The target is the tRNA intron endonuclease catalytic domain-containing protein from Sulfolobaceae, and the binder is a nanobody.

Target sequence: MAENNDIDKFIVINDLKQRGKKGRISGKYIYLESGNRKYIIKTINENNKVNIREIEDFVSFSSKIDKESVIAIVDKYGDVSYYFLSEIKLNKKGE

Starting binder, our first parent sequence: QVQLQESGGGLVQAGGSLRVSCAASGRLSDIRLTAWFRQAPGKEREFLAAMSRDGSTYYGDSVRGRFTISRDYAKNSVDLQLDGLRPEDTAVYYCAALMSRRSRNYGNDFYYWGQGTQVTVSS

Structure prediction before any mutation:
Amino acid sequence: MAENNDIDKFIVINDLKQRGKKGRISGKYIYLESGNRKYIIKTINENNKVNIREIEDFVSFSSKIDKESVIAIVDKYGDVSYYFLSEIKLNKKGE
Amino acid sequence: QVQLQESGGGLVQAGGSLRVSCAASGRLSDIRLTAWFRQAPGKEREFLAAMSRDGSTYYGDSVRGRFTISRDYAKNSVDLQLDGLRPEDTAVYYCAALMSRRSRNYGNDFYYWGQGTQVTVSS
Repeated sequence: MAENNDIDKFIVINDLKQRGKKGRISGKYIYLESGNRKYIIKTINENNKVNIREIEDFVSFSSKIDKESVIAIVDKYGDVSYYFLSEIKLNKKGE
Repeated sequence: QVQLQESGGGLVQAGGSLRVSCAASGRLSDIRLTAWFRQAPGKEREFLAAMSRDGSTYYGDSVRGRFTISRDYAKNSVDLQLDGLRPEDTAVYYCAALMSRRSRNYGNDFYYWGQGTQVTVSS
């Protein structure tokens, strides 16, 4: 199976390009400016287990910047779906 | 459907160079990107570099500056030039192709994989 972080970001960059958008990889995340809005994008591969800590780190980081927070999910076929962070809720564990 | 064949591996002394090639055959227009990975015994498969259909490239952090991905249009191959080789670069090098959405109708996985080519770097 493919290594997750580096290639998934490249997959997402190319998907954005096909949609007429130009993203930039910087560290863990992708940054995009489109339609006078600024976005920060975390990439998740559907085939990998998602570490809740990674999601919490993204939420914490993205809440401190003036950008729309987005999760990009790369499925097993390499297709990408995009979700605003506000559309994704995490239930508290153990309650 | 796409078939991938790696070549160019071998034994080389530390500090040396090798060029590995990924020749593709079949429905080449369906390839969205071609990527190189490697896997050493007992380790996870590691991403090295990728090239999209439009020629854009992306490199993994561990190999940035030492490896160069390129396309050979005459051979329909995506090559990886391995420079400054060290014993730690010893691994099986694999290429993989990510297919377009229209290829899903043929039961494709995320990547088609080649069989791999061994690169061994002696000290």

Every structure and every effect on binding in this talk was computed from models, and none of it has been tested in the lab.

## Step 1: S52N

Introducing S52N was predicted to lower binding to the target, so the parent sequence stayed. S52 sits in CDR2, where it packed against the target's F10 and hydrogen-bonded to N14. With N52 the model did not settle on a reliable placement, so there were no new contacts to read. Asparagine is also polar but larger, and my inference is that the extra size was hard to fit.

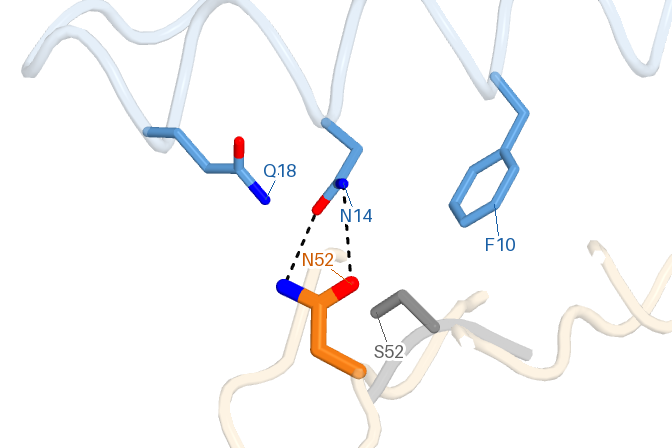
Close-up of S52N, with the old side chain in gray, the new one in orange and target residues F10, N14 and Q18 in blue. Throughout, dashed lines are the polar contacts of just the one model drawn; the text goes by what most predictions agree on, which may be fewer bonds.

## Step 2: S52Y

Computationally, the binder carrying S52Y bound unfavorably compared with the parent sequence, which we kept. The same serine was being replaced, with the same contacts to F10 and N14 at stake. Tyrosine could in principle stack on F10, but again no trustworthy placement came out. It is far bulkier than serine, so crowding is a reasonable guess.

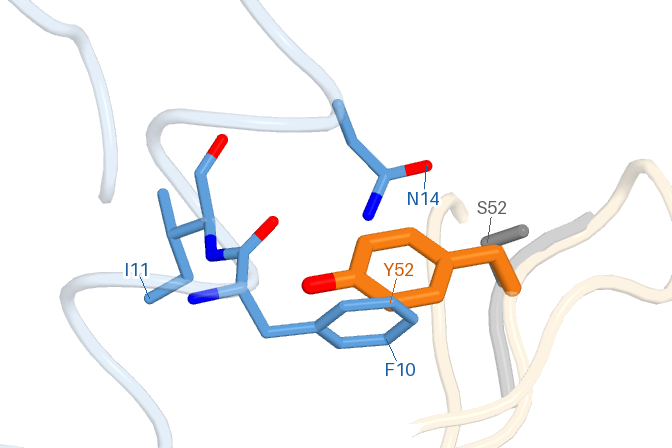
Close-up of S52Y, laid onto the earlier design's pose, with target residues F10, I11 and N14.

## Step 3: A50P

Seemingly, the A50P variant's predicted affinity was lower than the parent sequence's, and the swap was dropped. A50, also in CDR2, laid its small methyl group against F10. The model gave no dependable position for P50. Proline is bulkier, and its ring ties back into the backbone, so it may have disturbed the loop as well as the contact.

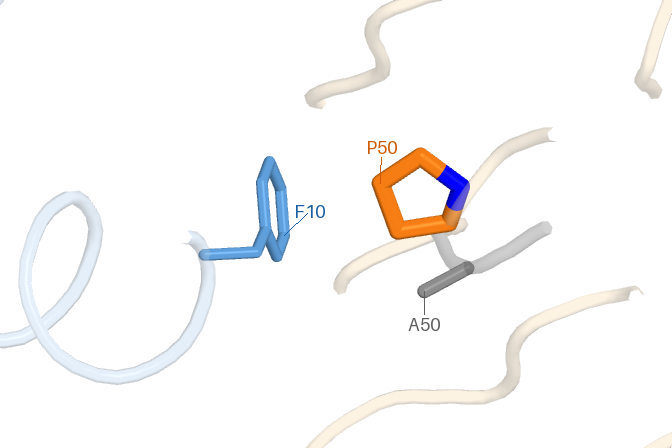
Close-up of A50P, with target residue F10.

## Step 4: Y58R

Looking at Y58R, the computed verdict was unfavorable, and the parent sequence held. Y58, at the end of CDR2, packed on the target's D6, F10 and I25. Arginine might have been drawn to the negative charge of D6, but the modeled complex was not reliable enough to show it. The likely cost was the aromatic ring, which suits F10 and I25 better than a charged group does.

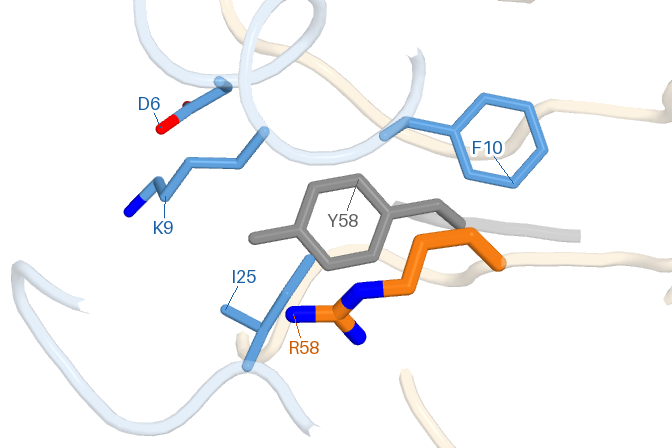
Close-up of Y58R, with target residues D6, K9, F10 and I25.

## Step 5: L33I

Predicted affinity for the L33I variant went up, and it became the new parent sequence. L33 sits in CDR1 and packed on F10. I33 kept that contact and added I11, one residue along the same target helix. The two side chains are equally greasy and the same size, differing only in where they branch, so the gain probably came from a better fit.

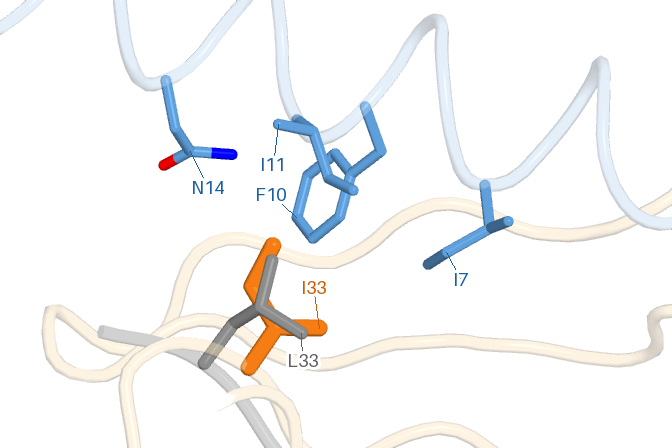
Close-up of L33I, with target residues I7, F10, I11 and N14.

## Step 6: S52Y

We then saw S52Y again, now on the parent carrying I33. With it engineered in, the target was predicted to find the binder a much looser partner, so the parent sequence stayed. In this parent, S52 packed on F10 without the hydrogen bond to N14. Y52 once more had no reliable placement. Changing the neighborhood had not made room for the large ring, if size was indeed the problem.

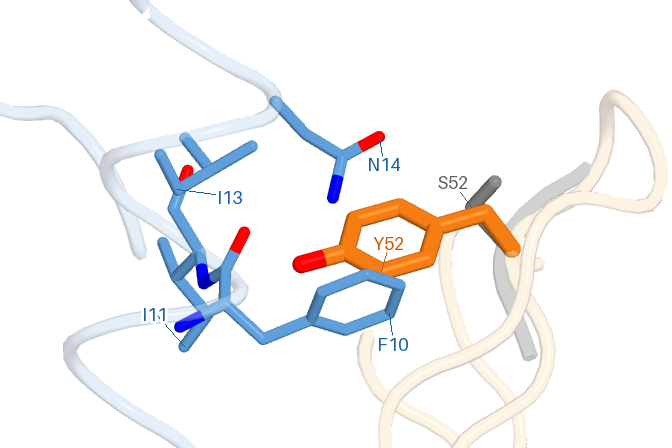
Close-up of S52Y, laid onto the earlier design's pose, with target residues F10, I11, I13 and N14.

## Step 7: R102N

Introducing R102N was predicted to leave binding about where it was, and the parent sequence was not replaced. R102 is in CDR3 and had no steady contact with the target; neither did N102. Elsewhere, S52 regained its hydrogen bond to N14, while R104 lost its packing on Y77 and its salt bridge with D79. Those shifts may have offset each other, though the contacts can't prove it.

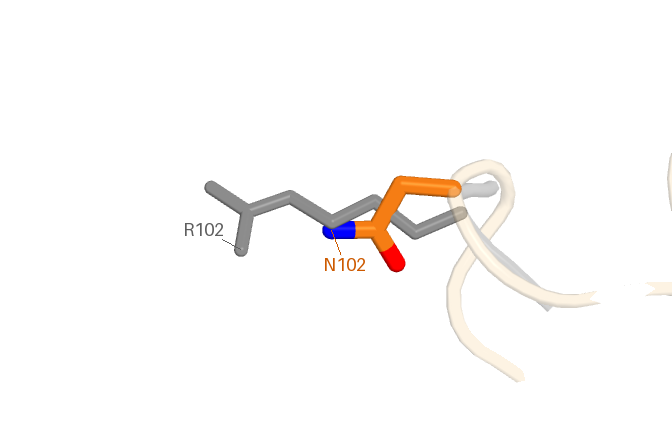
Close-up of R102N, where no target residue is close enough to be drawn.

## Step 8: R104L

Computationally, the binder carrying R104L bound unfavorably compared with the parent sequence, which carried on. R104, in CDR3, packed on the target's Y77, hydrogen-bonded to that residue's backbone and formed a salt bridge with D79. L104 kept only the packing. Leucine has no charge to offer D79, which probably explains the loss, even though F110 picked up a contact with K76.

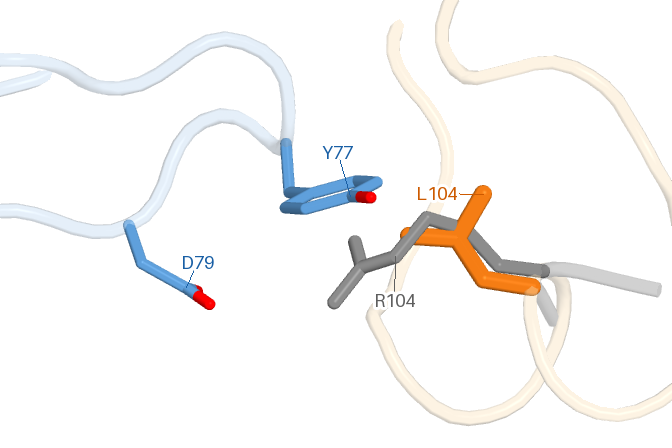
Close-up of R104L, with target residues Y77 and D79.

## Step 9: D54E

Seemingly, the D54E variant's predicted affinity was lower than the parent's, so D54 stayed. This CDR2 aspartate made a salt bridge with the target's K17. Glutamate carries the same charge on a side chain one carbon longer, yet in the model it lost K17 and only just reached N14. The right charge was evidently not sufficient; length seems to matter here too.

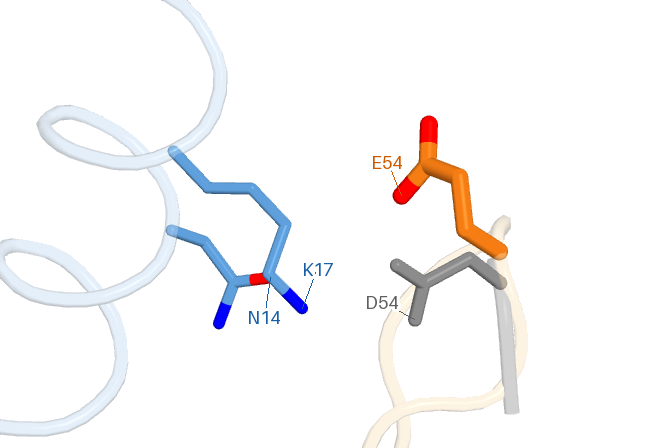
Close-up of D54E, with target residues N14 and K17.

## Step 10: S52H

Looking at S52H, the computed verdict was unfavorable, and the parent sequence stayed. H52 did gain something: it kept F10 and added packing on N14. But nearby S56 lost its packing on F10 and traded its hydrogen bond to K17 for one to N14. The larger ring may have displaced its neighbor, making the local gain a poor bargain.

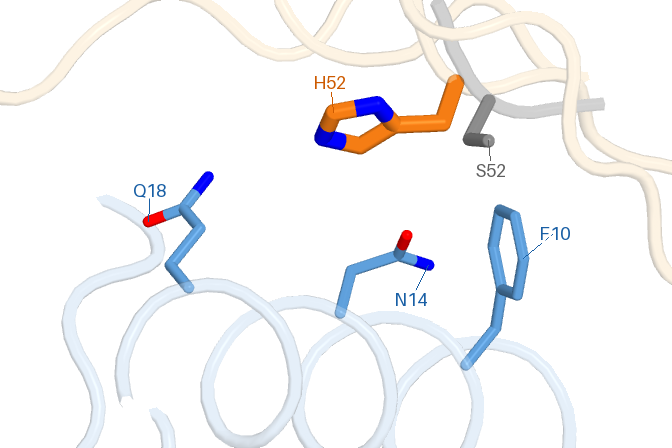
Close-up of S52H, with target residues F10, N14 and Q18.

## Step 11: F110M

Predicted affinity for the F110M variant went up, and it became the new parent sequence, alongside I33. F110, late in CDR3, packed on I11, Y77 and G78. M110 held on to Y77 and picked up K76 instead of the other two. Meanwhile A50 gained packing on I7, and Y58 moved from D6 to N4. Methionine is still greasy but has no ring; beyond that, the contacts don't clearly account for the gain.

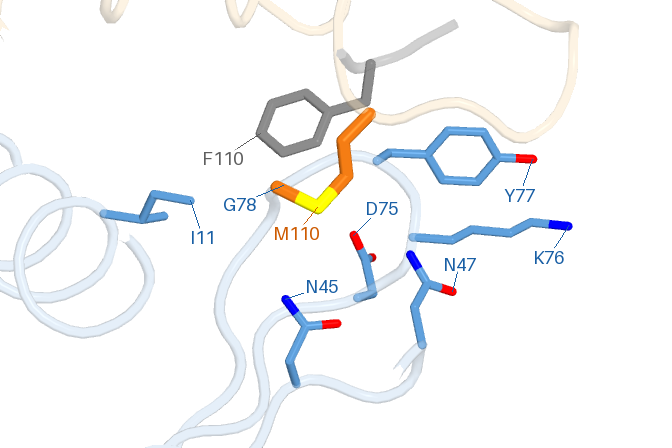
Close-up of F110M, with target residues I11, N45, N47, D75, K76, Y77 and G78.

## Step 12: R104Y

With R104Y engineered in, the target was predicted to find the binder a looser partner, so R104 stayed. Y104 still packed on Y77, and R101 began to pack there too. Gone were the salt bridge with D79 and the hydrogen bond to the backbone of Y77, along with D61's contacts near the target's start, at A2, E3 and N4. An aromatic ring apparently could not stand in for the positive charge.

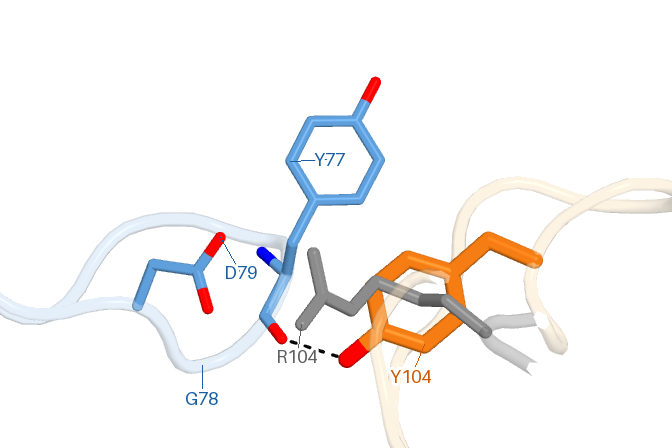
Close-up of R104Y, with target residues Y77, G78 and D79.

## Step 13: R104L

Here R104L came back, on the parent with M110. Introducing it was predicted to lower binding a great deal, and the parent sequence stayed. This time L104 kept no steady contact at all, not even Y77. R101 packed on Y77 and Y58 returned to D6, but A50 lost I7 and Y58 lost N4. Losing the charge that paired with D79 remains the simplest reading.

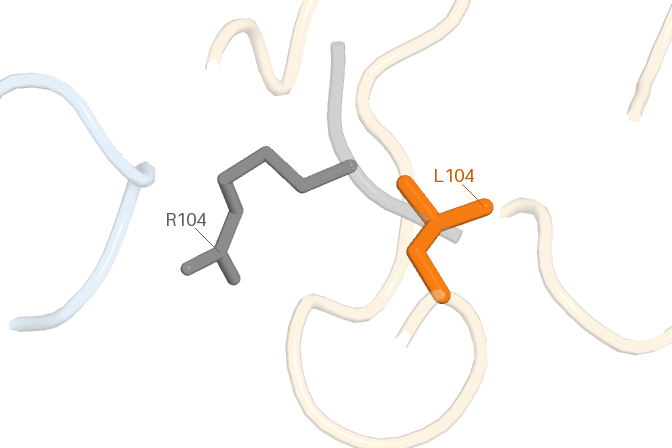
Close-up of R104L, with the old binder laid onto the new pose and no target residue close enough to be drawn.

## Step 14: R104Q

Computationally, the binder carrying R104Q bound unfavorably compared with the parent sequence, which remained in place. Glutamine can still hydrogen-bond, but it is shorter than arginine and uncharged, and Q104 held no steady contact with Y77 or D79. F37 gained packing on I7 and Y58 on D6, without rescuing the prediction. Polarity without charge did not seem to be enough.

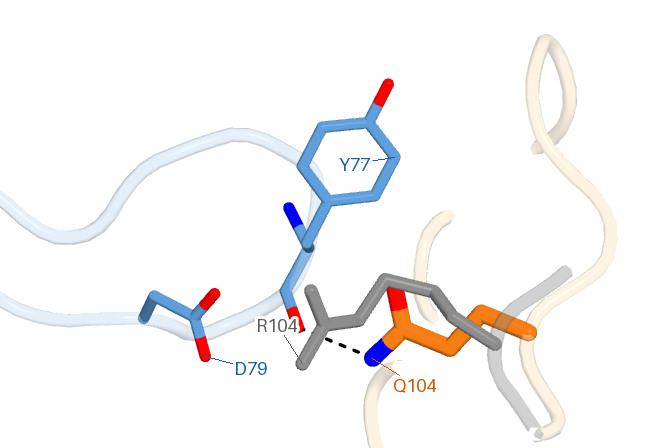
Close-up of R104Q, with target residues Y77 and D79.

## Step 15: R32Q

Seemingly, the R32Q variant's predicted affinity was lower than the parent's, and the swap was set aside. R32, in CDR1, hydrogen-bonded to the backbone of G78 and made a salt bridge with D79. Q32 turned up hydrogen-bonded to the target's Q18 instead. One neutral polar contact was probably a weak replacement for a charged pair plus a hydrogen bond.

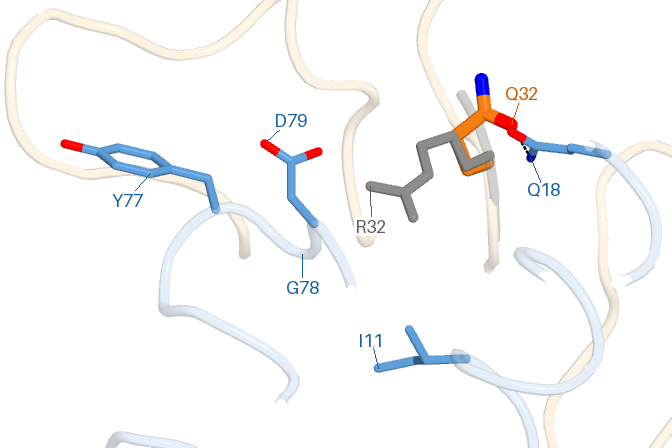
Close-up of R32Q, with target residues I11, Q18, Y77, G78 and D79.

## Step 16: N105I

Looking at N105I, the computed verdict was unfavorable, and the parent sequence stood. N105, in CDR3, had only grazed Y77, and I105 made no steady contact. The visible change was elsewhere: D61 lost its packing on A2 and its hydrogen bond to the backbone of E3. How a swap at 105 would cause that, the contacts don't say.

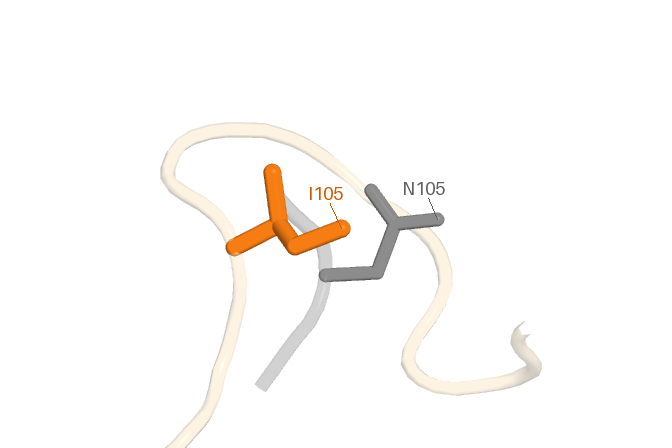
Close-up of N105I, where no target residue is close enough to be drawn.

## Step 17: T57L

Predicted affinity for the T57L variant stayed about the same, and the parent sequence was kept. T57, in CDR2, lay at the fringe of F10, and L57 did no more. Leucine is greasier, but a side chain that hardly meets the target has little chance to use that.

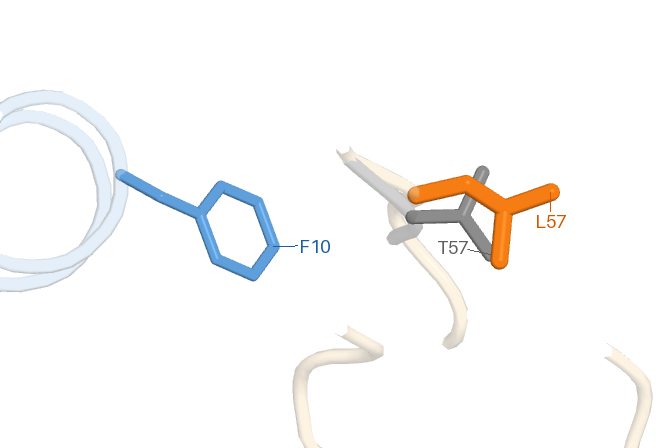
Close-up of T57L, with target residue F10.

## Step 18: I33F

With I33F engineered in, the target was predicted to find the binder a much looser partner, so I33 stayed. I33 packed on F10 and I11. Phenylalanine is greasy as well, yet the model found no reliable placement for it. The likeliest problem is size: a ring where a smaller branched chain had fitted.

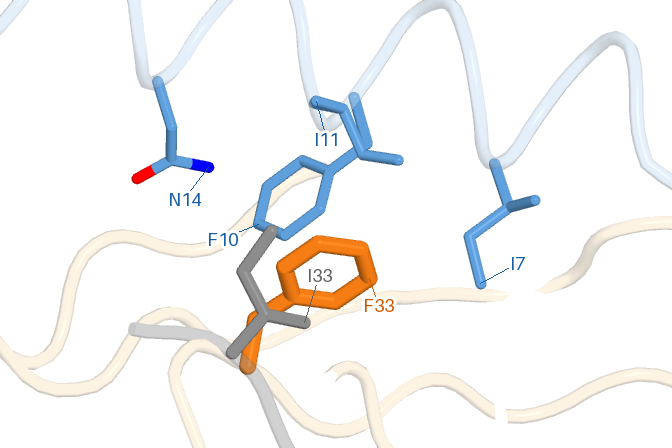
Close-up of I33F, with target residues I7, F10, I11 and N14.

## Step 19: R32W

Introducing R32W was predicted to raise binding to the target, and it became the new parent sequence. W32 gave up R32's contacts with G78 and D79 and packed instead on I11, N14 and Q18 along the helix. The whole pose shifted: I33 added N14, L98 added I7 and Y58 regained D6, while A50 lost I7 and S56 lost F10. Tryptophan's broad aromatic surface plausibly paid for the lost charge, which Q32 could not do.

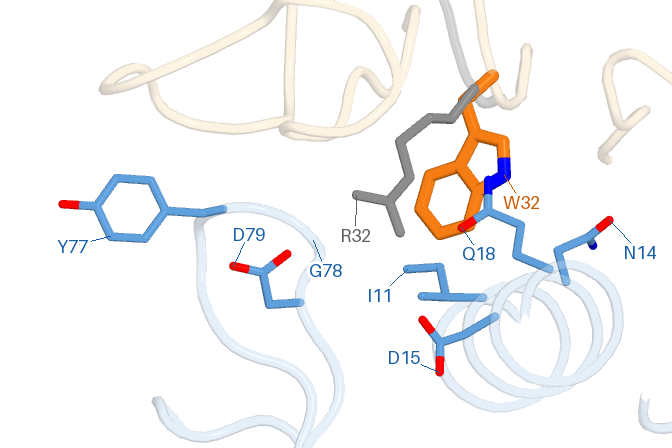
Close-up of R32W, with target residues I11, N14, D15, Q18, Y77, G78 and D79.

## Where it ended

That last parent is the overall best. It carries L33I, F110M and R32W, and is predicted to bind far better than the starting binder.

Final binder: QVQLQESGGGLVQAGGSLRVSCAASGRLSDIWITAWFRQAPGKEREFLAAMSRDGSTYYGDSVRGRFTISRDYAKNSVDLQLDGLRPEDTAVYYCAALMSRRSRNYGNDMYYWGQGTQVTVSS

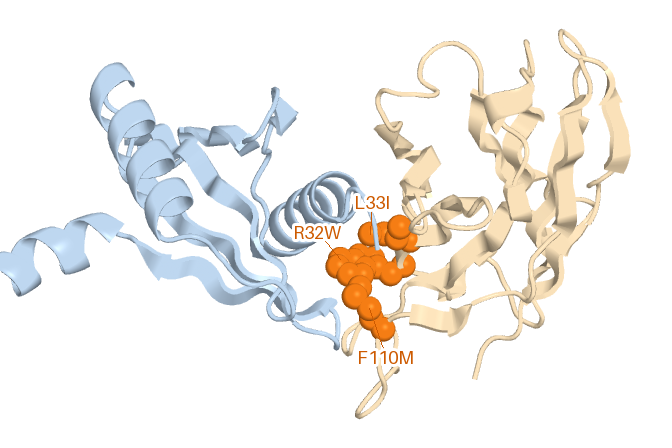
The whole final complex, with the target in pale blue, the binder in pale orange and the side chains that differ from the start as orange spheres.

## What this target wants from a binder

The predictions favor a greasy patch laid against the target helix that carries I7, F10, I11 and N14, with charged and polar contacts around it.

In CDR1, position 33 favors isoleucine over leucine, and phenylalanine looks too big. Position 32 favors a broad aromatic that packs on the helix; arginine was the next best choice, and glutamine fell short of it.

In CDR2, keep position 52 small: asparagine, histidine and tyrosine all did worse than serine. Keep alanine at 50 rather than proline, and the tyrosine at 58 rather than arginine. Position 54 wants aspartate for K17, since glutamate lost that salt bridge.

In CDR3, methionine is favored over phenylalanine at 110, next to K76, Y77 and G78. Arginine at 104 beat leucine, tyrosine and glutamine, but all of those were tried before W32 arrived. In the final model R104 has no listed contact, and R101 is the one that pairs with D79, so how much R104 still matters is open.

Avoid spending effort where the side chain hardly meets the target: swaps at 57 and 102 changed little. That is no guarantee of safety, though, because N105I did harm from just such a position.